Mutating a nanobody against a bacterial ArsR-family transcriptional regulator

The binder covers a surface made of helices, neighbouring strands and loops on the target, an ArsR-family transcriptional regulator. The patch mixes small residues with long polar side chains, many of them basic. All structures and binding effects here are computed, and however plausible, none has been measured.

Target: MGTAHDYARVFNALGDPTRRVIVERVSEGPVSVSDLAKPLKMTLAAVVQHIQVLEASGLVRTRKVGRVRTCSLRAKGFAPATDWMAARKSLWEKKLDRLGALLDEEE

Starting nanobody: QVQLVESGGGLAKPGGSLRLSCVATGTISEVITSGWYRQAPGKDRELVAEIYGNGSTDYADSVKGRFTISRDDAKNAVYLQMSDLKSEDTAVYYCNIKLLGPSGEYDPSDEYWGQGTRVTVSS

Structure prediction before any mutation:
Amino acid sequence: MGTAHDYARVFNALGDPTRRVIVERVSEGPVSVSDLAKPLKMTLAAVVQHIQVLEASGLVRTRKVGRVRTCSLRAKGFAPATDWMAARKSLWEKKLDRLGALLDEEE
Amino acid sequence: QVQLVESGGGLAKPGGSLRLSCVATGTISEVITSGWYRQAPGKDRELVAEIYGNGSTDYADSVKGRFTISRDDAKNAVYLQMSDLKSEDTAVYYCNIKLLGPSGEYDPSDEYWGQGTRVTVSS
């Protein structure tokens, strides 16, 4: 279950449009760090910095396969953010239940 | 500029427990991940457990429910509590820490490895 720290890192990581593009690309399968850099108008070093932010947030994992470092999606990393959002929706649903009860009493 | 000091390995009986410790010293930037890998004789090094900057964890299927990774950020330490040890857990265990750094690759300037600590599980 996520904490304030956990979901804040996820939301911060996804707030950047470049990092969203990276996440979209790796969601289709593992991609080398160098291959991620090619379609972006960025240095390899700048792309690595984005990947480091994503990995620290738990959204991606990098590992060396032979001489190549690959980046892959870590789907369970979304949970802190999605759990937080679901909790907000649950509060709204409870308010609707209370309104329904009040309307029944007012007949 | 970062050194990793591992401890806690040794000989255990099946069903026993060990606790591995890894303490990082030197100039420690923000930790991206901390983890434990192991290498048995004749096999490739494999991930055992990993903890991410946000506290989320991953475990190898073979150790789920038996091993627990944790960290102490104040001490720059990462721990592996190993319980219900089995003979297949026999390996050299390596601490791994990825730090936020200036390198364009995670290897080797951004990633640090310990020297390894041997764990032997035998009756």

Numbering is sequential along each chain, with no antibody scheme applied. Mutations are always in the binder, and each mutant is built on and compared with the template, the best design so far.

1. Mutant Y52A/D110Y is classed as strongly affinity-reducing in the prediction. Binder Tyr52, in CDR2, lies against target Glu55, Gly58 and Arg74, while Asp110 in CDR3 only grazes target Gln52. The mutant has no reliable docked position. Losing the ring probably empties a well-filled site, though the new tyrosine may share the blame.

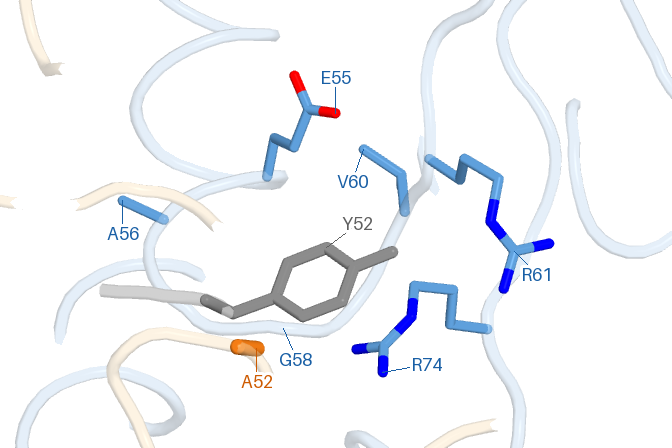
Y52A near target Glu55, Gly58 and Arg74, with the old side chain gray, the new one orange and target residues blue. In every panel, a dashed line is a polar contact in that particular model; the text counts only contacts that most of the models share.

2. Carrying I32G/G53F, the binder is predicted to bind far more weakly than the template. Ile32 in CDR1 rests on target Gln52, Glu55 and Ala56, and Gly53 in CDR2 makes a backbone-to-backbone hydrogen bond with that alanine. No convincing complex forms. Glycine strips away packing, while phenylalanine may crowd a place where the backbones meet.

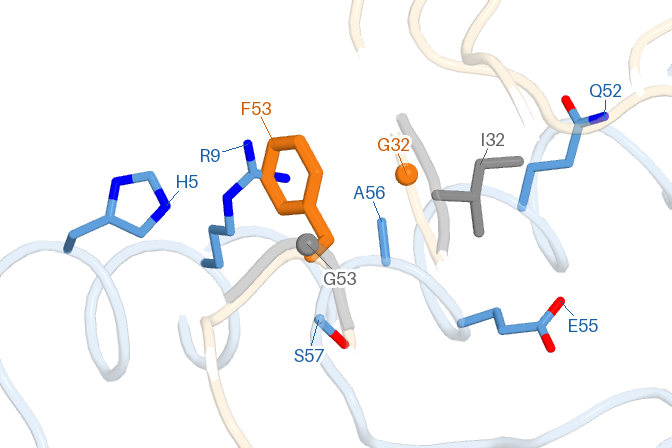
I32G/G53F laid onto the template's pose, near target Arg9, Gln52, Glu55 and Ala56.

3. Against the template, E50L/N54D likely loses heavily on binding. In CDR2, Glu50 forms a salt bridge with target Arg61. Binder Asn54 nestles against target Asp6, Arg9 and Ser57 and hydrogen-bonds to the backbone of Ala56 and Ser57. The mutant's placement is uncertain. Leucine cannot keep the salt bridge, and aspartate brings negative charge near target Asp6, so either could be responsible.

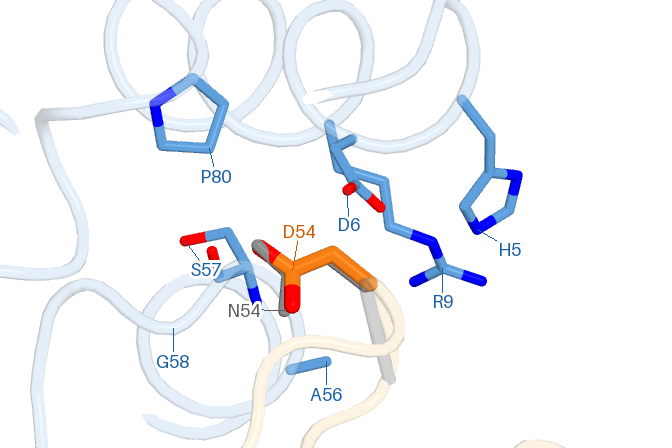
N54D laid onto the template's pose, near target Asp6, Arg9, Ala56 and Ser57.

4. With S56D/E111W, predicted binding moves sharply downward. Ser56 in CDR2 hydrogen-bonds to target Arg74, and Glu111 in CDR3 pairs with target Arg69. No dependable binding mode remains. Aspartate might seem a good partner for arginine, but it does not rescue a mutant that also gives up the Glu111 charge.

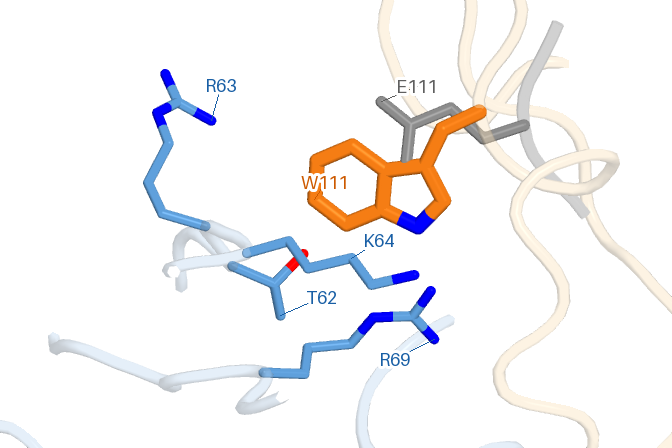
E111W near target Thr62, Lys64 and Arg69.

5. Checked in silico, S56R/S103Y looks like a major downgrade. Binder Ser56 holds its hydrogen bond to target Arg74 in the template, whereas Ser103 in CDR3 just brushes target Val48. The mutant fails to dock convincingly. Arginine beside target Arg74 and Lys76 could be repelled, but with aspartate also appearing in a poor mutant, size may matter as well as charge.

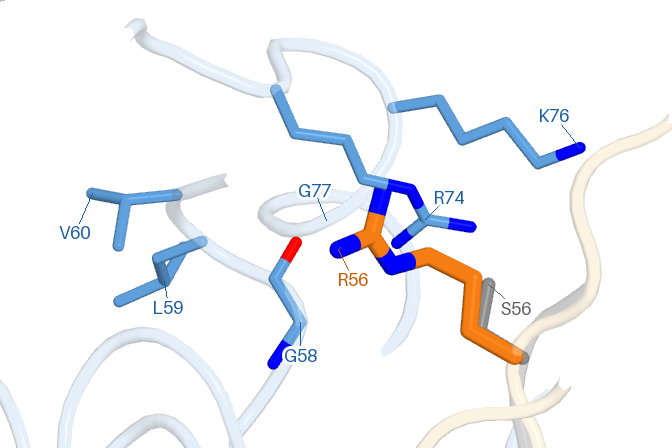
S56R laid onto the template's pose, near target Arg74 and Lys76.

6. Mutant Y52R/G55A is predicted to be strongly affinity-reducing. It replaces the binder ring lying on target Glu55, Gly58 and Arg74, and adds a methyl group at CDR2 Gly55, which scarcely reaches target Asp6. No trustworthy pose results. Arginine may be a poor substitute for a flat, neutral ring beside Arg74, and the loop may also need the flexibility of its glycine.

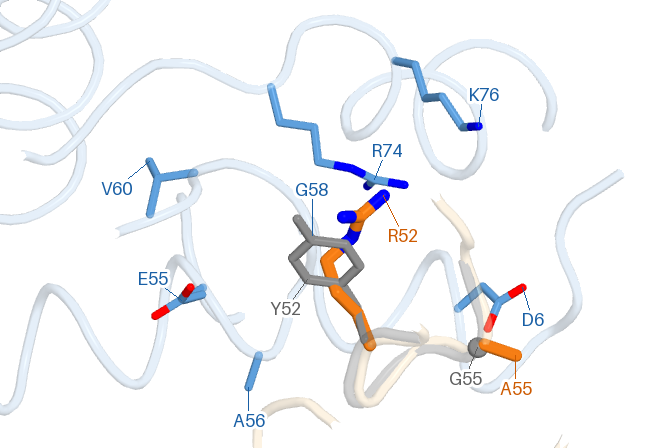
Y52R/G55A laid onto the template's pose, near target Asp6, Glu55, Gly58 and Arg74.

7. Carrying G53N/N54L, the binder is greatly impaired in modelled binding. Both original residues hydrogen-bond to the backbone of target Ala56, and the mutant has no settled position. A side chain at 53 may disturb this close approach, while leucine lacks the amide that lets binder Asn54 make additional polar contacts.

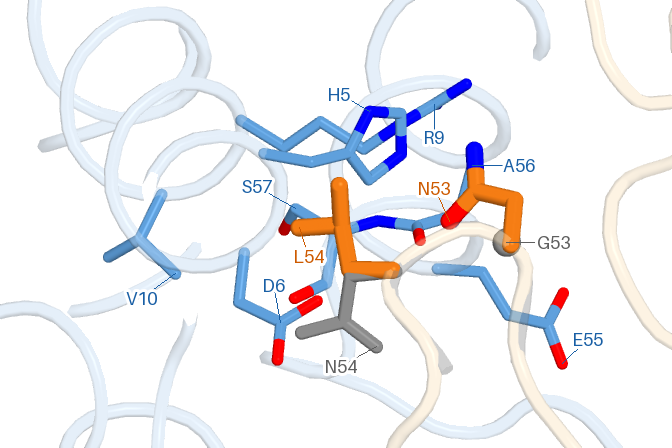
G53N/N54L laid onto the template's pose, near target Asp6, Arg9, Ala56 and Ser57.

8. G53L/S56D likely loses to the template on binding by a wide margin. The altered residues are those that bond to target Ala56 and Arg74 respectively, and again the complex is poorly defined. Three different side chains at binder position 53 now accompany large losses, suggesting a need for glycine, although none is tested alone.

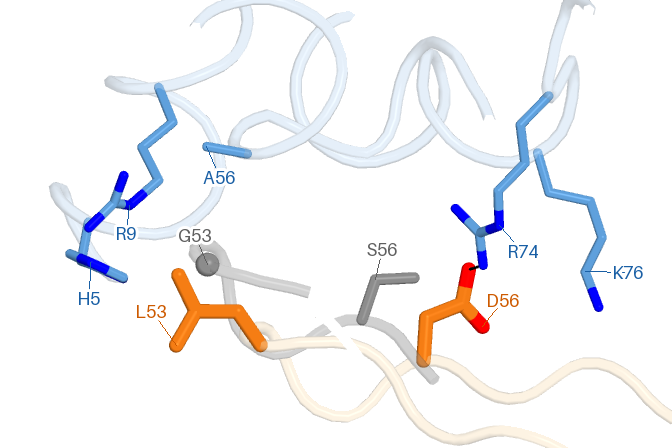
G53L/S56D near target Arg9, Ala56, Arg74 and Lys76.

9. For N54Q/Y106V, the predicted direction of binding is downward. Binder Gln54 still hydrogen-bonds to the backbone of target Ser57 but loses the asparagine's packing and its bond to Ala56. In CDR3, Val106 touches target Leu44, where the tyrosine lay on Gln52. Binder Gly53 also lets go of target Ala56, and Thr33 of Glu55. The longer amide may push CDR2 out of register, with the lost ring a possible second cost.

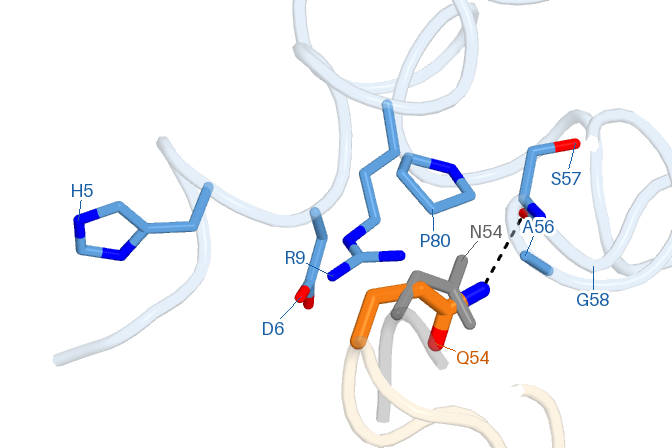
N54Q near target Asp6, Arg9, Ala56 and Ser57.

10. In silico, N54H/G104Y looks like a severe downgrade. Gly104 in CDR3 has no lasting contact to lose, whereas binder Asn54 fits closely among target Asp6, Arg9, Ala56 and Ser57. The mutant cannot be placed reliably. Histidine may fit that niche badly, though tyrosine could also reshape CDR3.

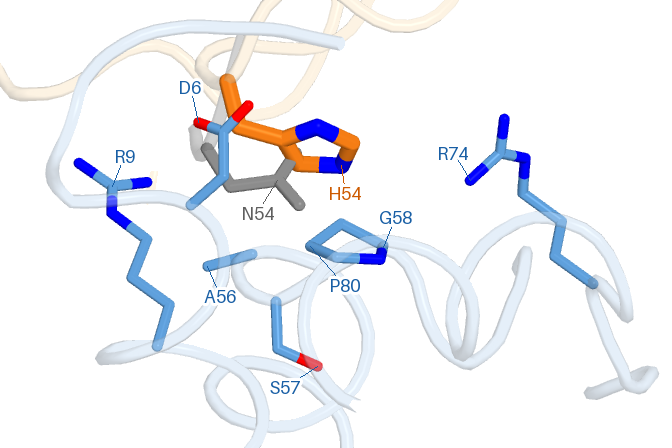
N54H near target Asp6, Arg9, Ala56 and Ser57.

11. Mutant Y52F/L100M is classed as affinity-enhancing in the prediction. Binder Phe52 keeps the tyrosine's contacts with target Glu55, Gly58 and Arg74, so the hydroxyl appears dispensable. In CDR3, Leu100 touches target Gln52, and methionine extends this to Val53. Target Arg61 trades a hydrogen bond with framework Tyr37 for a salt bridge with binder Asp58. The binder's Gly53 backbone gains a bond to target Arg9, while its Glu50 comes near the like-charged target Glu55. Wider nonpolar contact plausibly helps, and both mutations enter the template.

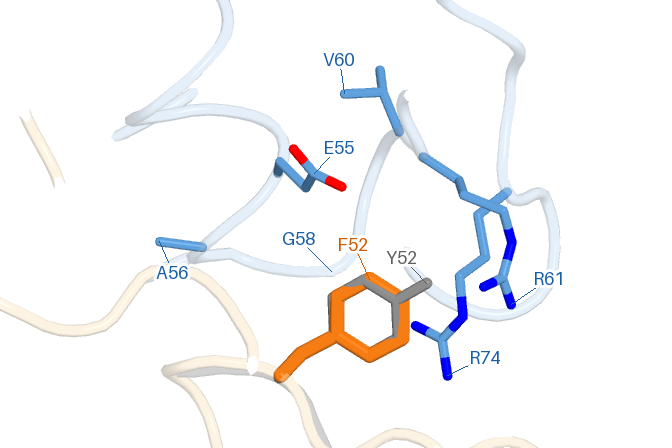
Y52F near target Glu55, Gly58 and Arg74.

12. Carrying T33P/G55S, the binder is expected to bind much more weakly. Thr33 in CDR1 leans on target Glu55, while binder Gly55 makes no persistent contact. No credible pose emerges. Since so little direct contact is at stake, loop shape is a likelier cause: proline restricts the backbone, and serine removes the freedom of glycine.

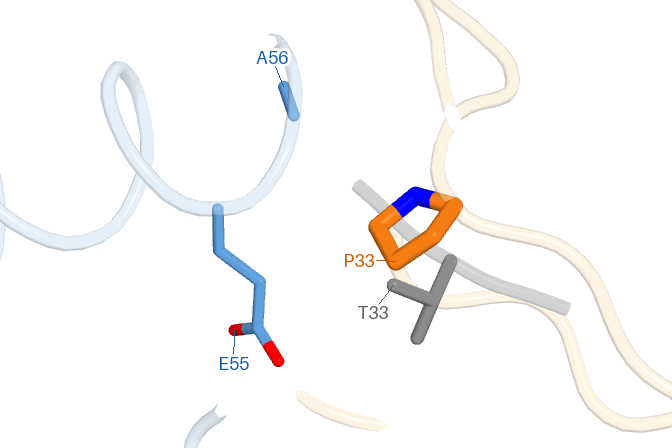
T33P near target Glu55 and Ala56.

13. Against the template, T33H/D107E likely ties on binding. Asp107 in CDR3 hardly reaches target Lys64, but the longer glutamate forms salt bridges with Lys64 and Arg69. Meanwhile binder His33 only skims target Glu55, which also loses its contact with binder Ile32 and its unfavourable closeness to binder Glu50. Gains and losses may cancel, and the template is unchanged.

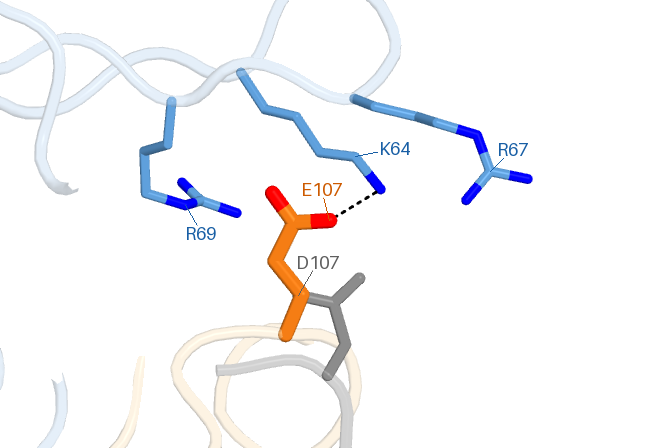
D107E near target Lys64, Arg67 and Arg69.

14. With M100F/P108D, predicted binding moves upward. Binder Phe100 keeps the methionine's contacts with target Gln52 and Val53 and adds Ala56. Pro108 in CDR3 has no regular partner, whereas aspartate forms a salt bridge with target Lys64. A broad ring on the helix and an acid facing the basic strand both make chemical sense, although their shares cannot be separated. Both are carried forward.

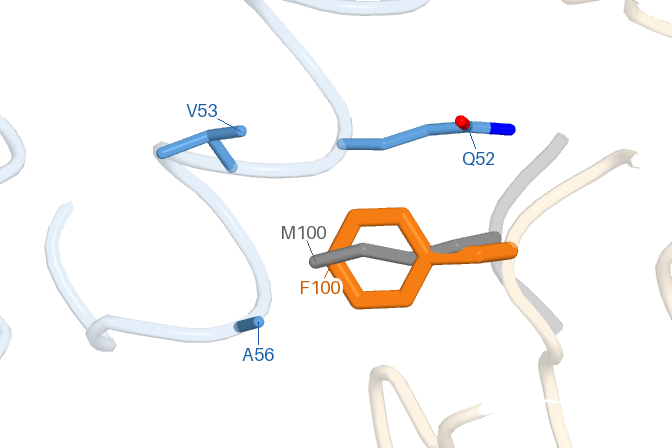
M100F near target Gln52, Val53 and Ala56.

15. Checked in silico, T33Y/D110N looks like an upgrade. Binder Tyr33 has only a marginal contact with target Glu55, less than threonine had, and Asn110 loses the aspartate's faint touch on target Gln52. Binder Glu50 is no longer close to target Glu55, which may ease repulsion, and binder Asp58 stops packing against target Arg74. These contacts do not clearly explain the gain. The mutant becomes the template.

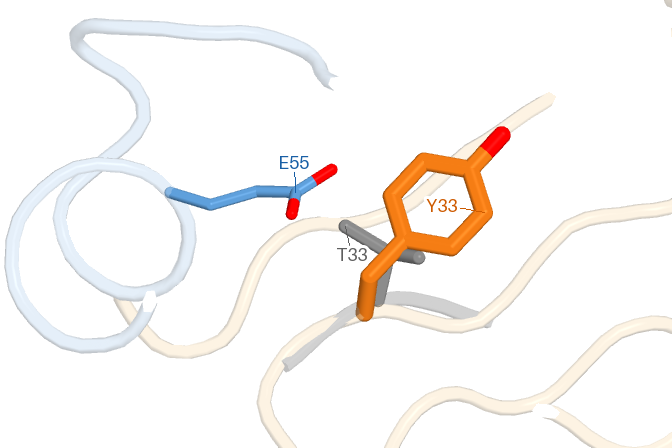
T33Y near target Glu55.

16. Mutant N54L/D108W is predicted to be affinity-reducing. Binder Leu54 retains contact with target Arg9 and Ser57 and the backbone bond to Ala56, but loses the packing on Asp6 and the hydrogen bonds to the backbone of Asp6 and Ser57. Binder Asp108, by now paired with target Lys64 and Arg69, gives way to a tryptophan lying on target Val33, Val48 and Arg69. The new nonpolar contacts apparently do not repay the lost polar ones, and the template stays.

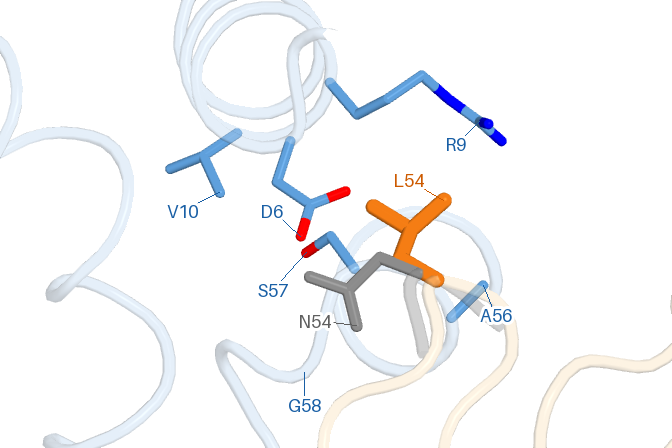
N54L near target Asp6, Arg9, Ala56 and Ser57.

The best design is mutant 15, which carries T33Y/Y52F/L100F/P108D/D110N relative to the start. Its interface is modelled with confidence, and its predicted binding is far better than that of the starting nanobody.

Final nanobody: QVQLVESGGGLAKPGGSLRLSCVATGTISEVIYSGWYRQAPGKDRELVAEIFGNGSTDYADSVKGRFTISRDDAKNAVYLQMSDLKSEDTAVYYCNIKLFGPSGEYDDSNEYWGQGTRVTVSS

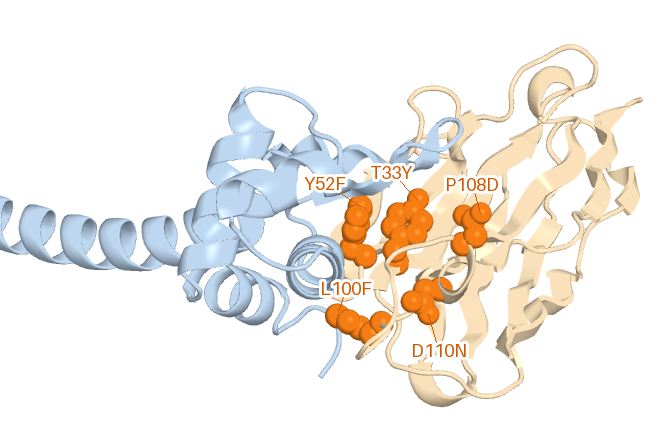
The whole final complex, with the target pale blue, the binder pale orange and side chains that differ from the start shown as orange spheres.

On this target, the predictions favor a closely fitted CDR2: an aromatic ring at binder position 52, Gly53 and Asn54 against the backbone around target Ala56, a flexible Gly55, and a small Ser56 beside target Arg74. Over the helix bearing target Gln52, Val53 and Ala56 they favor nonpolar bulk, supplied by binder Ile32 and Phe100, with Tyr106 alongside.

Around this core, the preferred design matches the target's charges. Binder Glu30 meets target Arg9, Glu50 meets Arg61, and Asp58 meets Arg61, Arg74 and Lys76. In CDR3, Asp108 and Glu111 face the Lys64 and Arg69 patch, while binder Lys98 pairs with target Glu55. An extra salt bridge does not guarantee a predicted gain, however.

The predictions argue against replacing the CDR2 glycines or Asn54, removing the ring at 52, putting a charge at 56 or proline at 33, and exchanging paired acids for hydrophobic residues. Because every mutant changes two positions, these preferences remain inferences about the individual residues.